A tryptophan on a loop of the target sat at the centre of this binding site, flanked by an extended stretch of backbone on one side and a short, largely nonpolar helix on the other. The target was a DUF3888 domain-containing protein from Solitalea canadensis, and the binder was a 65-residue minibinder. All structures and outcomes here were computed, and none was measured in an experiment.

Target sequence: MKSRKYGFILVVILIFCLNYKDCFSQTMDSVRVYAVHMNILYRWSLTKALIPGAVEPIVLTDSNRLNKLYSSIIDSVRTGKGKKIKSNYPFDLRLYFEFFENGMVTKEIGFTAQNEMFVNRCLYPYDKQKLKCLDEYIPDLTVTLGVK

Starting binder: PDFDAMTKDELVAFVESGADPPLARDGLLAYYRRYGSETPEYRKLLRRFFRIARKLNPDFARRLP

Computed backbone of the complex, before any changes:
């Protein structure tokens, strides 16, 4: 009786931990996306400070899809090894993502027209053609960016 | 101008007063470094900056063929 009781309690605890992990693993509640045509030349670098002046953001709140969106970028769009960069690196952005958790930006990803991608202070090469995989999440994204 | 010496209100007024676009940009970036981008004032200043920069510089943003 005592051993069966402890086995049941352990299973119940494990089930709660697994369910708790599943609820807790949904870390993003929205994303704000700035997308500007890749062929537009600006007089000044379109940094993350300035890109909101160039275009209105697209806001996505379907949290089920946001983890897949993030992992698609990380797993499918990058094409090589990353390197650390200074926090004040002057990116000239055309596509910029802000992922929100509990009202705060916790992840950001930026893309230049020069095949540069940054995430978490790391710079990666990326292939513009691979951005097409993101159209599933953000309708007409590659049309907006002018990526064929 | 010494943007670090300006108060928040002085910095906003400087950007709004129509300094030429390079100076206005520098003031916007000084505001951004100090207060971030989520304030209502920043978004208003940023829209104003882009409007003025486009009007005064036909080359501000050009689509390549």
């Amino acid at each position: 009786m005592k051993s069966r009781k402890y086995g049941f309690i352990l299973v119940v605890i494990l089930i709660f931990c697994l369910n708790y992990k599943d609820c807790f693993s949904q870390t993003m509640d929205s994303v704000r996306v700035y997308a500007v045509h890749m062929n537009i030349l600006y007089r000044w670098s379109l940094t993350k400070a300035l890109i909101p002046g160039a275009v209105e953001p697209i806001v996505l709140t379907d949290s089920n899809r946001l983890n897949k969106l993030y992992s698609s970028i990380i797993d499918s769009v990058r094409t090589g090894k990353g390197k650390k960069i200074k926090s004040n690196y002057p990116f000239d952005l055309r596509l910029y993502f802000e992922f929100f958790e509990n009202g705060m930006v916790t992840k950001e990803i930026g893309f230049t027209a020069q095949n540069e991608m940054f995430v978490n202070r790391c710079l990666y090469p990326y292939d513009k053609q691979k951005l097409k995989c993101l159209d599933e999440y953000i309708p007409d994204l590659t049309v907006t960016l002018g990526v064929k | 101008p010494d943007f670090d010496a300006m108060t928040k209100d002085e910095l906003v007024a400087f950007v709004e007063s129509g300094a030429d676009p390079p100076l206005a940009r520098d003031g916007l970036l000084a505001y951004y470094r100090r207060y971030g981008s989520e304030t209502p004032e920043y978004r208003k200043l940023l829209r104003r900056f882009f409007r003025i920069a486009r009007k005064l510089n036909p080359d501000f943003a050009r689509r390549l063929p």

In the starting model, the binder's second and third helices gathered around target Trp44 and Leu50, while its C-terminal tail formed backbone hydrogen bonds with target Asn39, Leu41 and Arg43. Each step made substitutions in the current lead, the best design up to that point, and was compared with it.

## Step 1: Phe60Met and Leu64Val

Together, Phe60Met and Leu64Val were inferior by the score. Val64 kept the leucine's contacts with target Asn39 and Leu41. Met60 held its backbone bond to target Arg43 and lay against Arg43 and Trp44, but left Tyr42. Binder Pro21 and Pro22 also lost Trp44. The missing aromatic ring was a plausible cause, though neither substitution was tested alone.

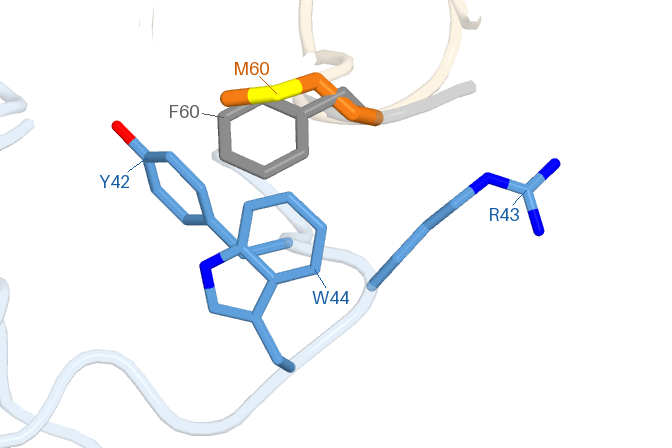
Phe60Met beside target Tyr42, Arg43 and Trp44, with the old side chain gray, the new one orange and target residues blue. In every panel, a dashed line is a polar contact in that particular model; a bond that most other predictions lack is treated as absent in the text.

## Step 2: Leu29Trp and Tyr42Leu

Leu29Trp with Tyr42Leu proved far inferior, and no reliable binding arrangement was predicted. Binder Leu29, in the second helix, had rested on target Leu50, and binder Tyr42, in the third, had hydrogen-bonded to the backbone of target Ala49. Tryptophan added bulk and leucine removed a hydroxyl, so either could have been responsible.

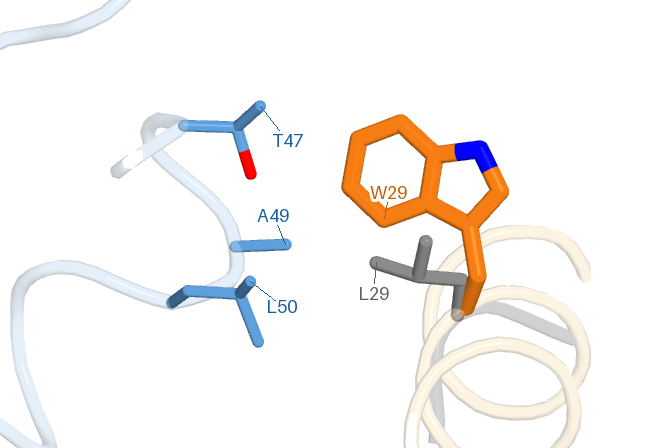
Leu29Trp laid onto the earlier design's pose, near target Thr47, Ala49 and Leu50.

## Step 3: Leu46Phe

By the score, Leu46Phe was far inferior, and the model could not place the binder with confidence. The leucine had reached from the binder's third helix to target Leu50, Pro52 and Gly53. Glycine lets a partner approach the backbone closely, and a rigid ring probably needed more room than this spot offered.

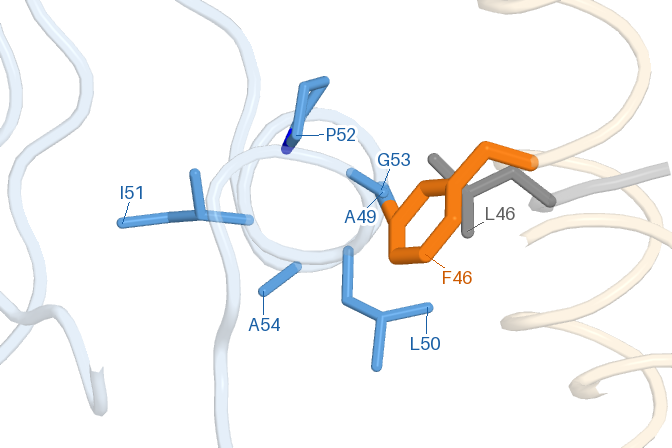
Leu46Phe among target residues including Leu50, Pro52 and Gly53.

## Step 4: Leu46Lys and Phe60Tyr

The pairing of Leu46Lys and Phe60Tyr was far inferior and gave no dependable model of the complex. Lysine would have brought a charge to the nonpolar patch around target Leu50 and Pro52, while tyrosine added a hydroxyl to the ring beside target Tyr42 and Trp44. Burying a charge seemed the likelier problem, but the effects were not separated.

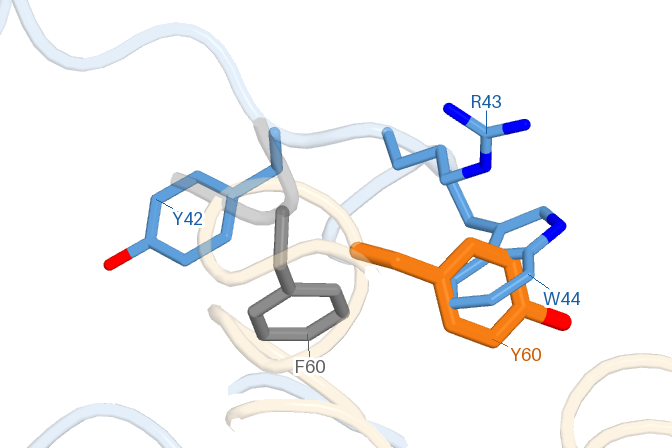
Phe60Tyr overlaid on the earlier design's pose, with target Tyr42, Arg43 and Trp44.

## Step 5: Ala13Arg and Leu46Val

Ala13Arg combined with Leu46Val was superior by the score and became the current lead. Position 13, in the binder's first helix, had no consistent target contact before or after. Val46 reached the same target Leu50, Pro52 and Gly53 with one carbon fewer, while binder Asn57 lost touch with target Arg43. A preference for a compact nonpolar residue would fit all the variants at 46, although Arg13 may have contributed indirectly.

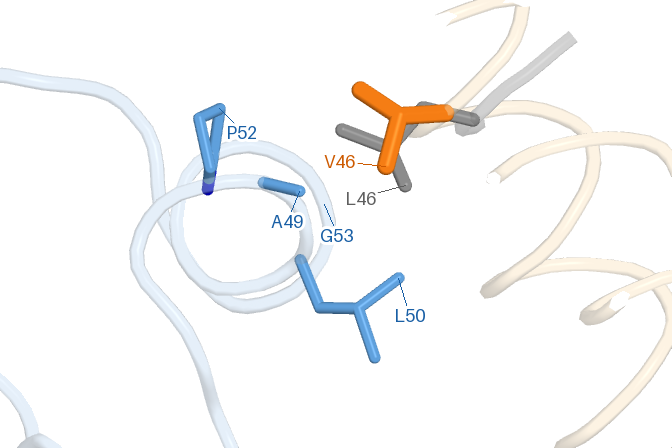
Leu46Val with target Ala49, Leu50, Pro52 and Gly53.

## Step 6: Glu38Gln

Glu38Gln left the score essentially unchanged and was not kept. The glutamate, on a binder loop, had formed a salt bridge with target Arg32 while lying close to the negative Glu98. Glutamine only grazed this region, and binder Tyr42 gained packing against target Ala49. Removing an attraction and a repulsion together may have balanced out.

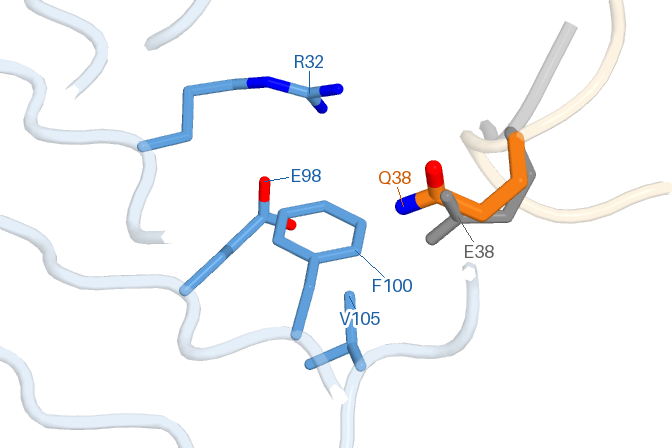
Glu38Gln near target Arg32, Glu98, Phe100 and Val105.

## Step 7: Pro22Asp

Pro22Asp gave a superior design, which took over as the current lead. The proline, in the binder's second helix, had by then no stable target contact. Aspartate formed a salt bridge with target Arg43 and a hydrogen bond to Trp44, two interactions well suited to a carboxylate and the likely source of the gain. Elsewhere, binder Arg63 picked up target Asn39, and binder Leu29 slipped off target Leu50.

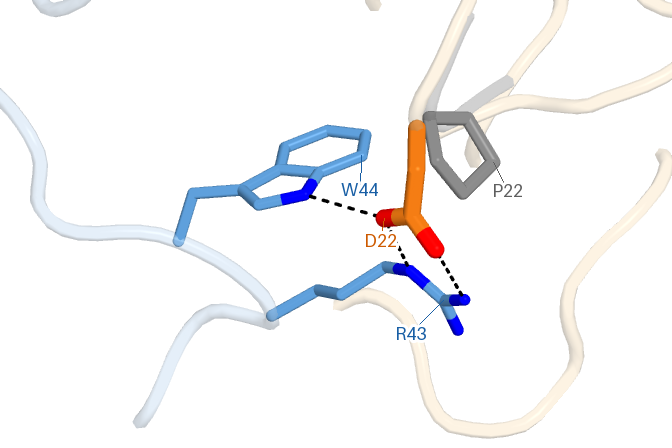
Pro22Asp beside target Arg43 and Trp44.

## Step 8: Leu64Pro

The score was about the same with Leu64Pro, so leucine stayed. Proline still lay against target Asn39 and Leu41 but, lacking an amide hydrogen, gave up the backbone bond to Asn39. Binder Arg63 also lost its contact with that residue. The bond at the tip of the tail apparently mattered little.

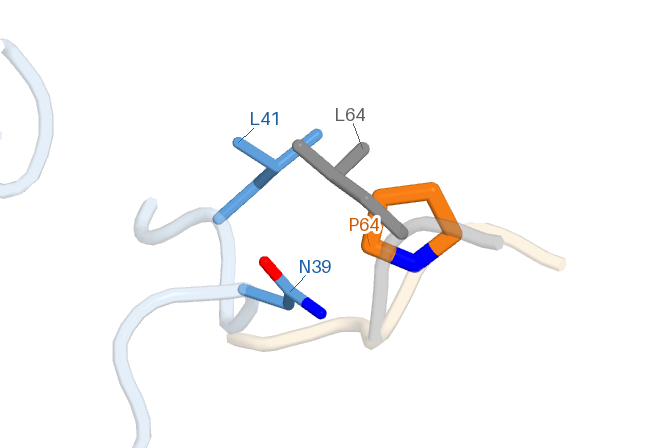
Leu64Pro with target Asn39 and Leu41.

## Step 9: Arg25Gln

Arg25Gln came out far inferior by the score. Like the arginine, glutamine extended from the binder's second helix to target Trp44 and Leu50, and it even added a hydrogen bond to Trp44. The contacts therefore did not explain the drop. One possibility was the loss of a positive charge, which can interact favorably with a tryptophan ring.

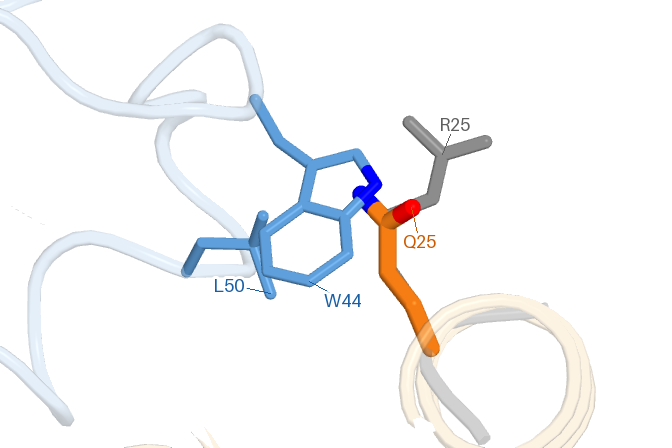
Arg25Gln next to target Trp44 and Leu50.

## Step 10: Phe49Leu

With Phe49Leu the design was superior, and it became the current lead. Leucine kept the contact between the binder's third helix and target Trp44. Around it, binder Phe50 traded target Tyr42 for Trp44, binder Leu29 regained target Leu50, and binder Arg54 hydrogen-bonded to the backbone of target Ala54. The smaller side chain may have let its neighbours settle more closely.

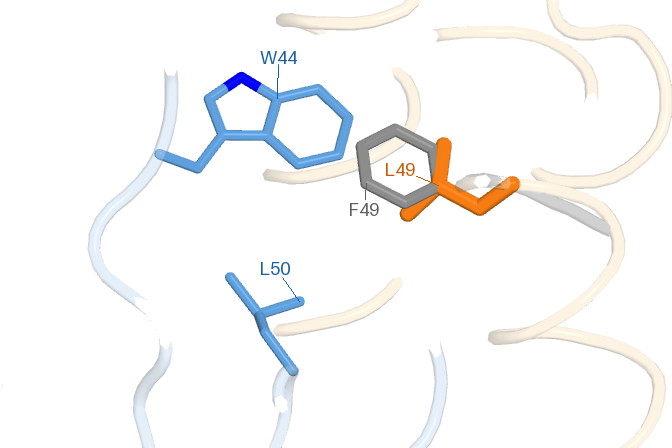
Phe49Leu with target Trp44 and Leu50.

## Step 11: Tyr32Phe

Tyr32Phe scored level with the current lead and was set aside. The ring, in the binder's second helix, stayed on target Ala49 and also touched Lys48. The hydroxyl had made no hydrogen bond to the target, which probably explained why it was dispensable.

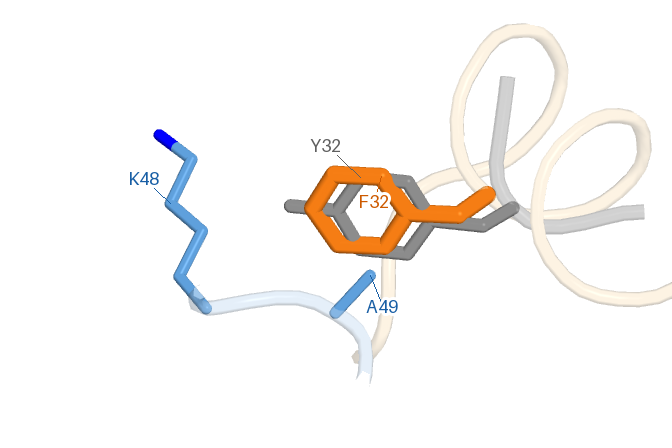
Tyr32Phe against target Lys48 and Ala49.

## Step 12: Asp22Glu and Leu64Ala

Asp22Glu together with Leu64Ala made no appreciable difference, and neither was retained. Glutamate preserved the salt bridge to target Arg43 and the hydrogen bond to Trp44, adding some packing on the latter. Alanine kept the backbone bond to target Asn39 and still touched Asn39 and Leu41, suggesting that position 64 needed little side chain.

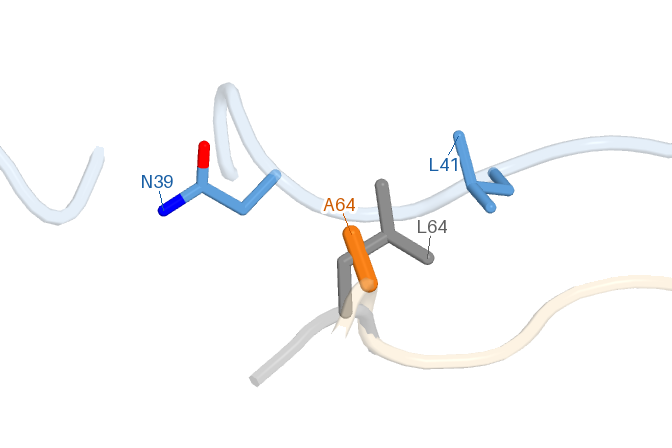
Leu64Ala beside target Asn39 and Leu41.

## Step 13: Asp22Glu and Ala61Leu

Asp22Glu paired with Ala61Leu was on a par with the current lead, which stood. Glu22 behaved as before, and Leu61, in the binder's short strand, reached target Ile40 as well as Tyr42. Binder Arg47 and Phe50 gained target Val55 and Tyr42 respectively, but binder Arg54 lost its bond to target Ala54. The extra packing brought no net benefit.

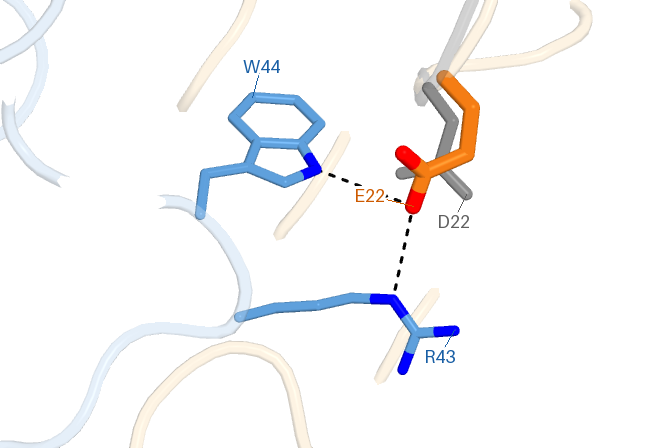
Asp22Glu with target Arg43 and Trp44.

## Step 14: Glu38Gln

Applied to the newer lead, Glu38Gln was again neutral by the score and was not adopted. Glutamine exchanged the charged contacts at target Arg32 and Glu98 for packing on Phe100. Binder Arg43 touched target Pro57, and binder Arg63 hydrogen-bonded to target His37. The salt bridge at this edge thus seemed optional in both backgrounds.

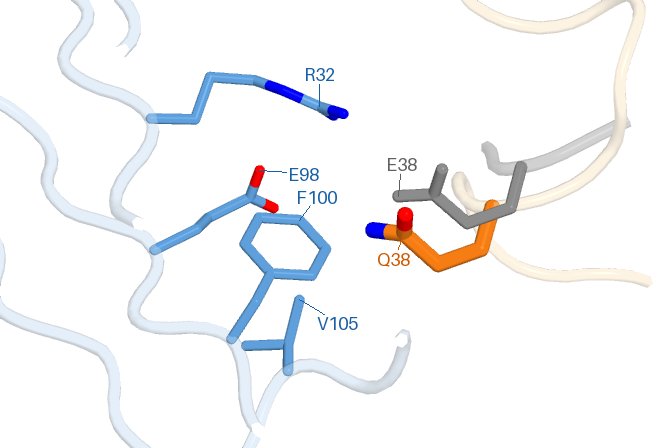
Glu38Gln among target Arg32, Glu98, Phe100 and Val105.

## Step 15: Leu49Lys

Leu49Lys was far inferior to the current lead. Leucine had sat against target Trp44, whereas lysine scarcely reached it, and a new hydrogen bond from binder Arg43 to target Tyr34 did not compensate. With phenylalanine workable and leucine preferred, this side of the tryptophan appeared to require nonpolar cover.

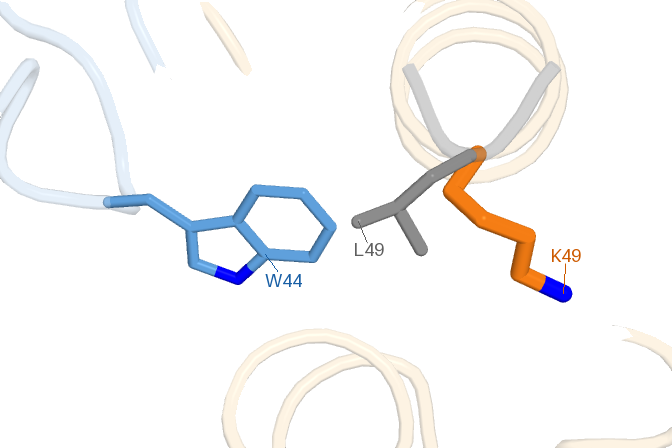
Leu49Lys near target Trp44.

## Step 16: Glu38Gln and Phe60Ile

Combining Glu38Gln with Phe60Ile produced a far inferior design. Gln38 only brushed the area around target Arg32. Ile60 still touched target Arg43 but lost the backbone bond to it, along with the packing on Tyr42 and Trp44. Binder Arg54 also lost its bond to target Ala54. Because Glu38Gln alone had been neutral in this lead, the evidence pointed to Ile60, whose short, branched side chain probably could not span the two aromatic residues.

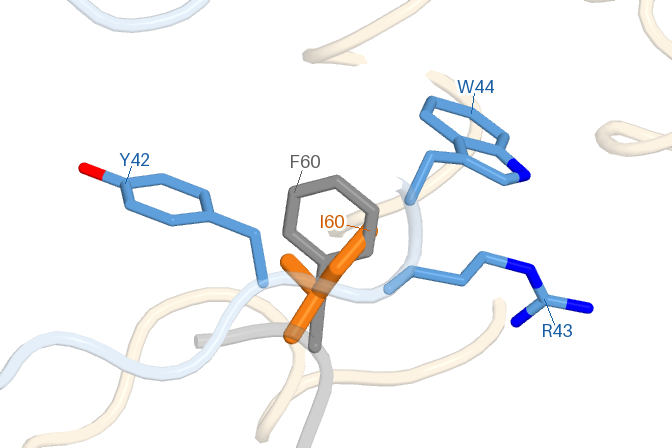
Phe60Ile with target Tyr42, Arg43 and Trp44.

## Step 17: Arg25Lys

Arg25Lys roughly matched the current lead by the score, and arginine remained. Lysine lay against the same target residues, Trp44 and Leu50. Set beside the large drop with glutamine, this suggested that position 25 needed a long, positively charged side chain, with either basic residue serving.

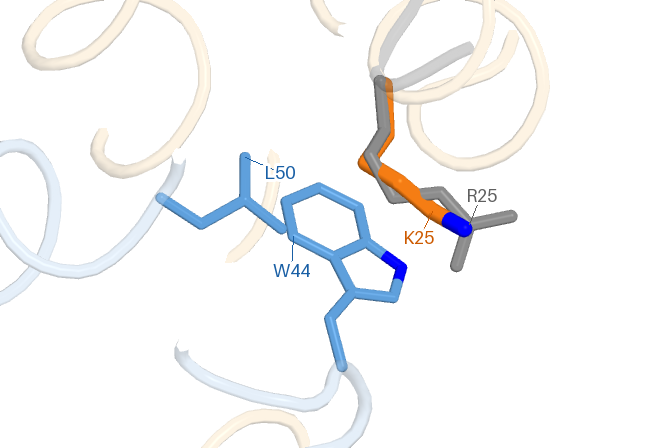
Arg25Lys beside target Trp44 and Leu50.

## The resulting design

The best design overall came from step 10 and carried Ala13Arg, Pro22Asp, Leu46Val and Phe49Leu. It was far superior to the start by the score, with a confidently predicted interface.

Final binder: PDFDAMTKDELVRFVESGADPDLARDGLLAYYRRYGSETPEYRKLVRRLFRIARKLNPDFARRLP

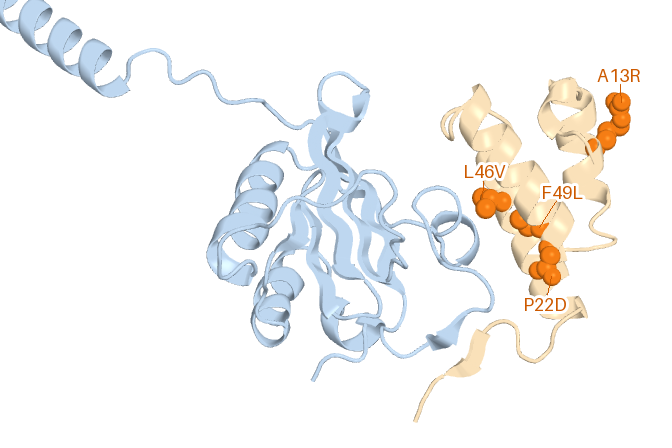
The whole final complex, with the target pale blue, the binder pale orange and side chains that differ from the start as orange spheres.

The predictions favored a binder that enclosed target Trp44 with distinct chemistry on each side: an acid at binder position 22 that also paired with target Arg43, arginine or lysine at 25, leucine at 49, and phenylalanine at 60, bridging to target Tyr42. At the target's Leu50, Pro52 and Gly53 patch, they favored a compact nonpolar residue such as valine at binder position 46. Binder Phe50 and the backbone bond from binder Arg62 to target Leu41 also featured in the final interface, but those positions were never varied. Binder positions 32, 38, 61 and 64 appeared more tolerant.

The predictions argued against a bulky ring at binder position 46, glutamine at 25, lysine at 49 and isoleucine at 60. Lysine at 46, methionine or tyrosine at 60, tryptophan at 29 and leucine at 42 also warranted caution, though each appeared only as half of an inferior pair.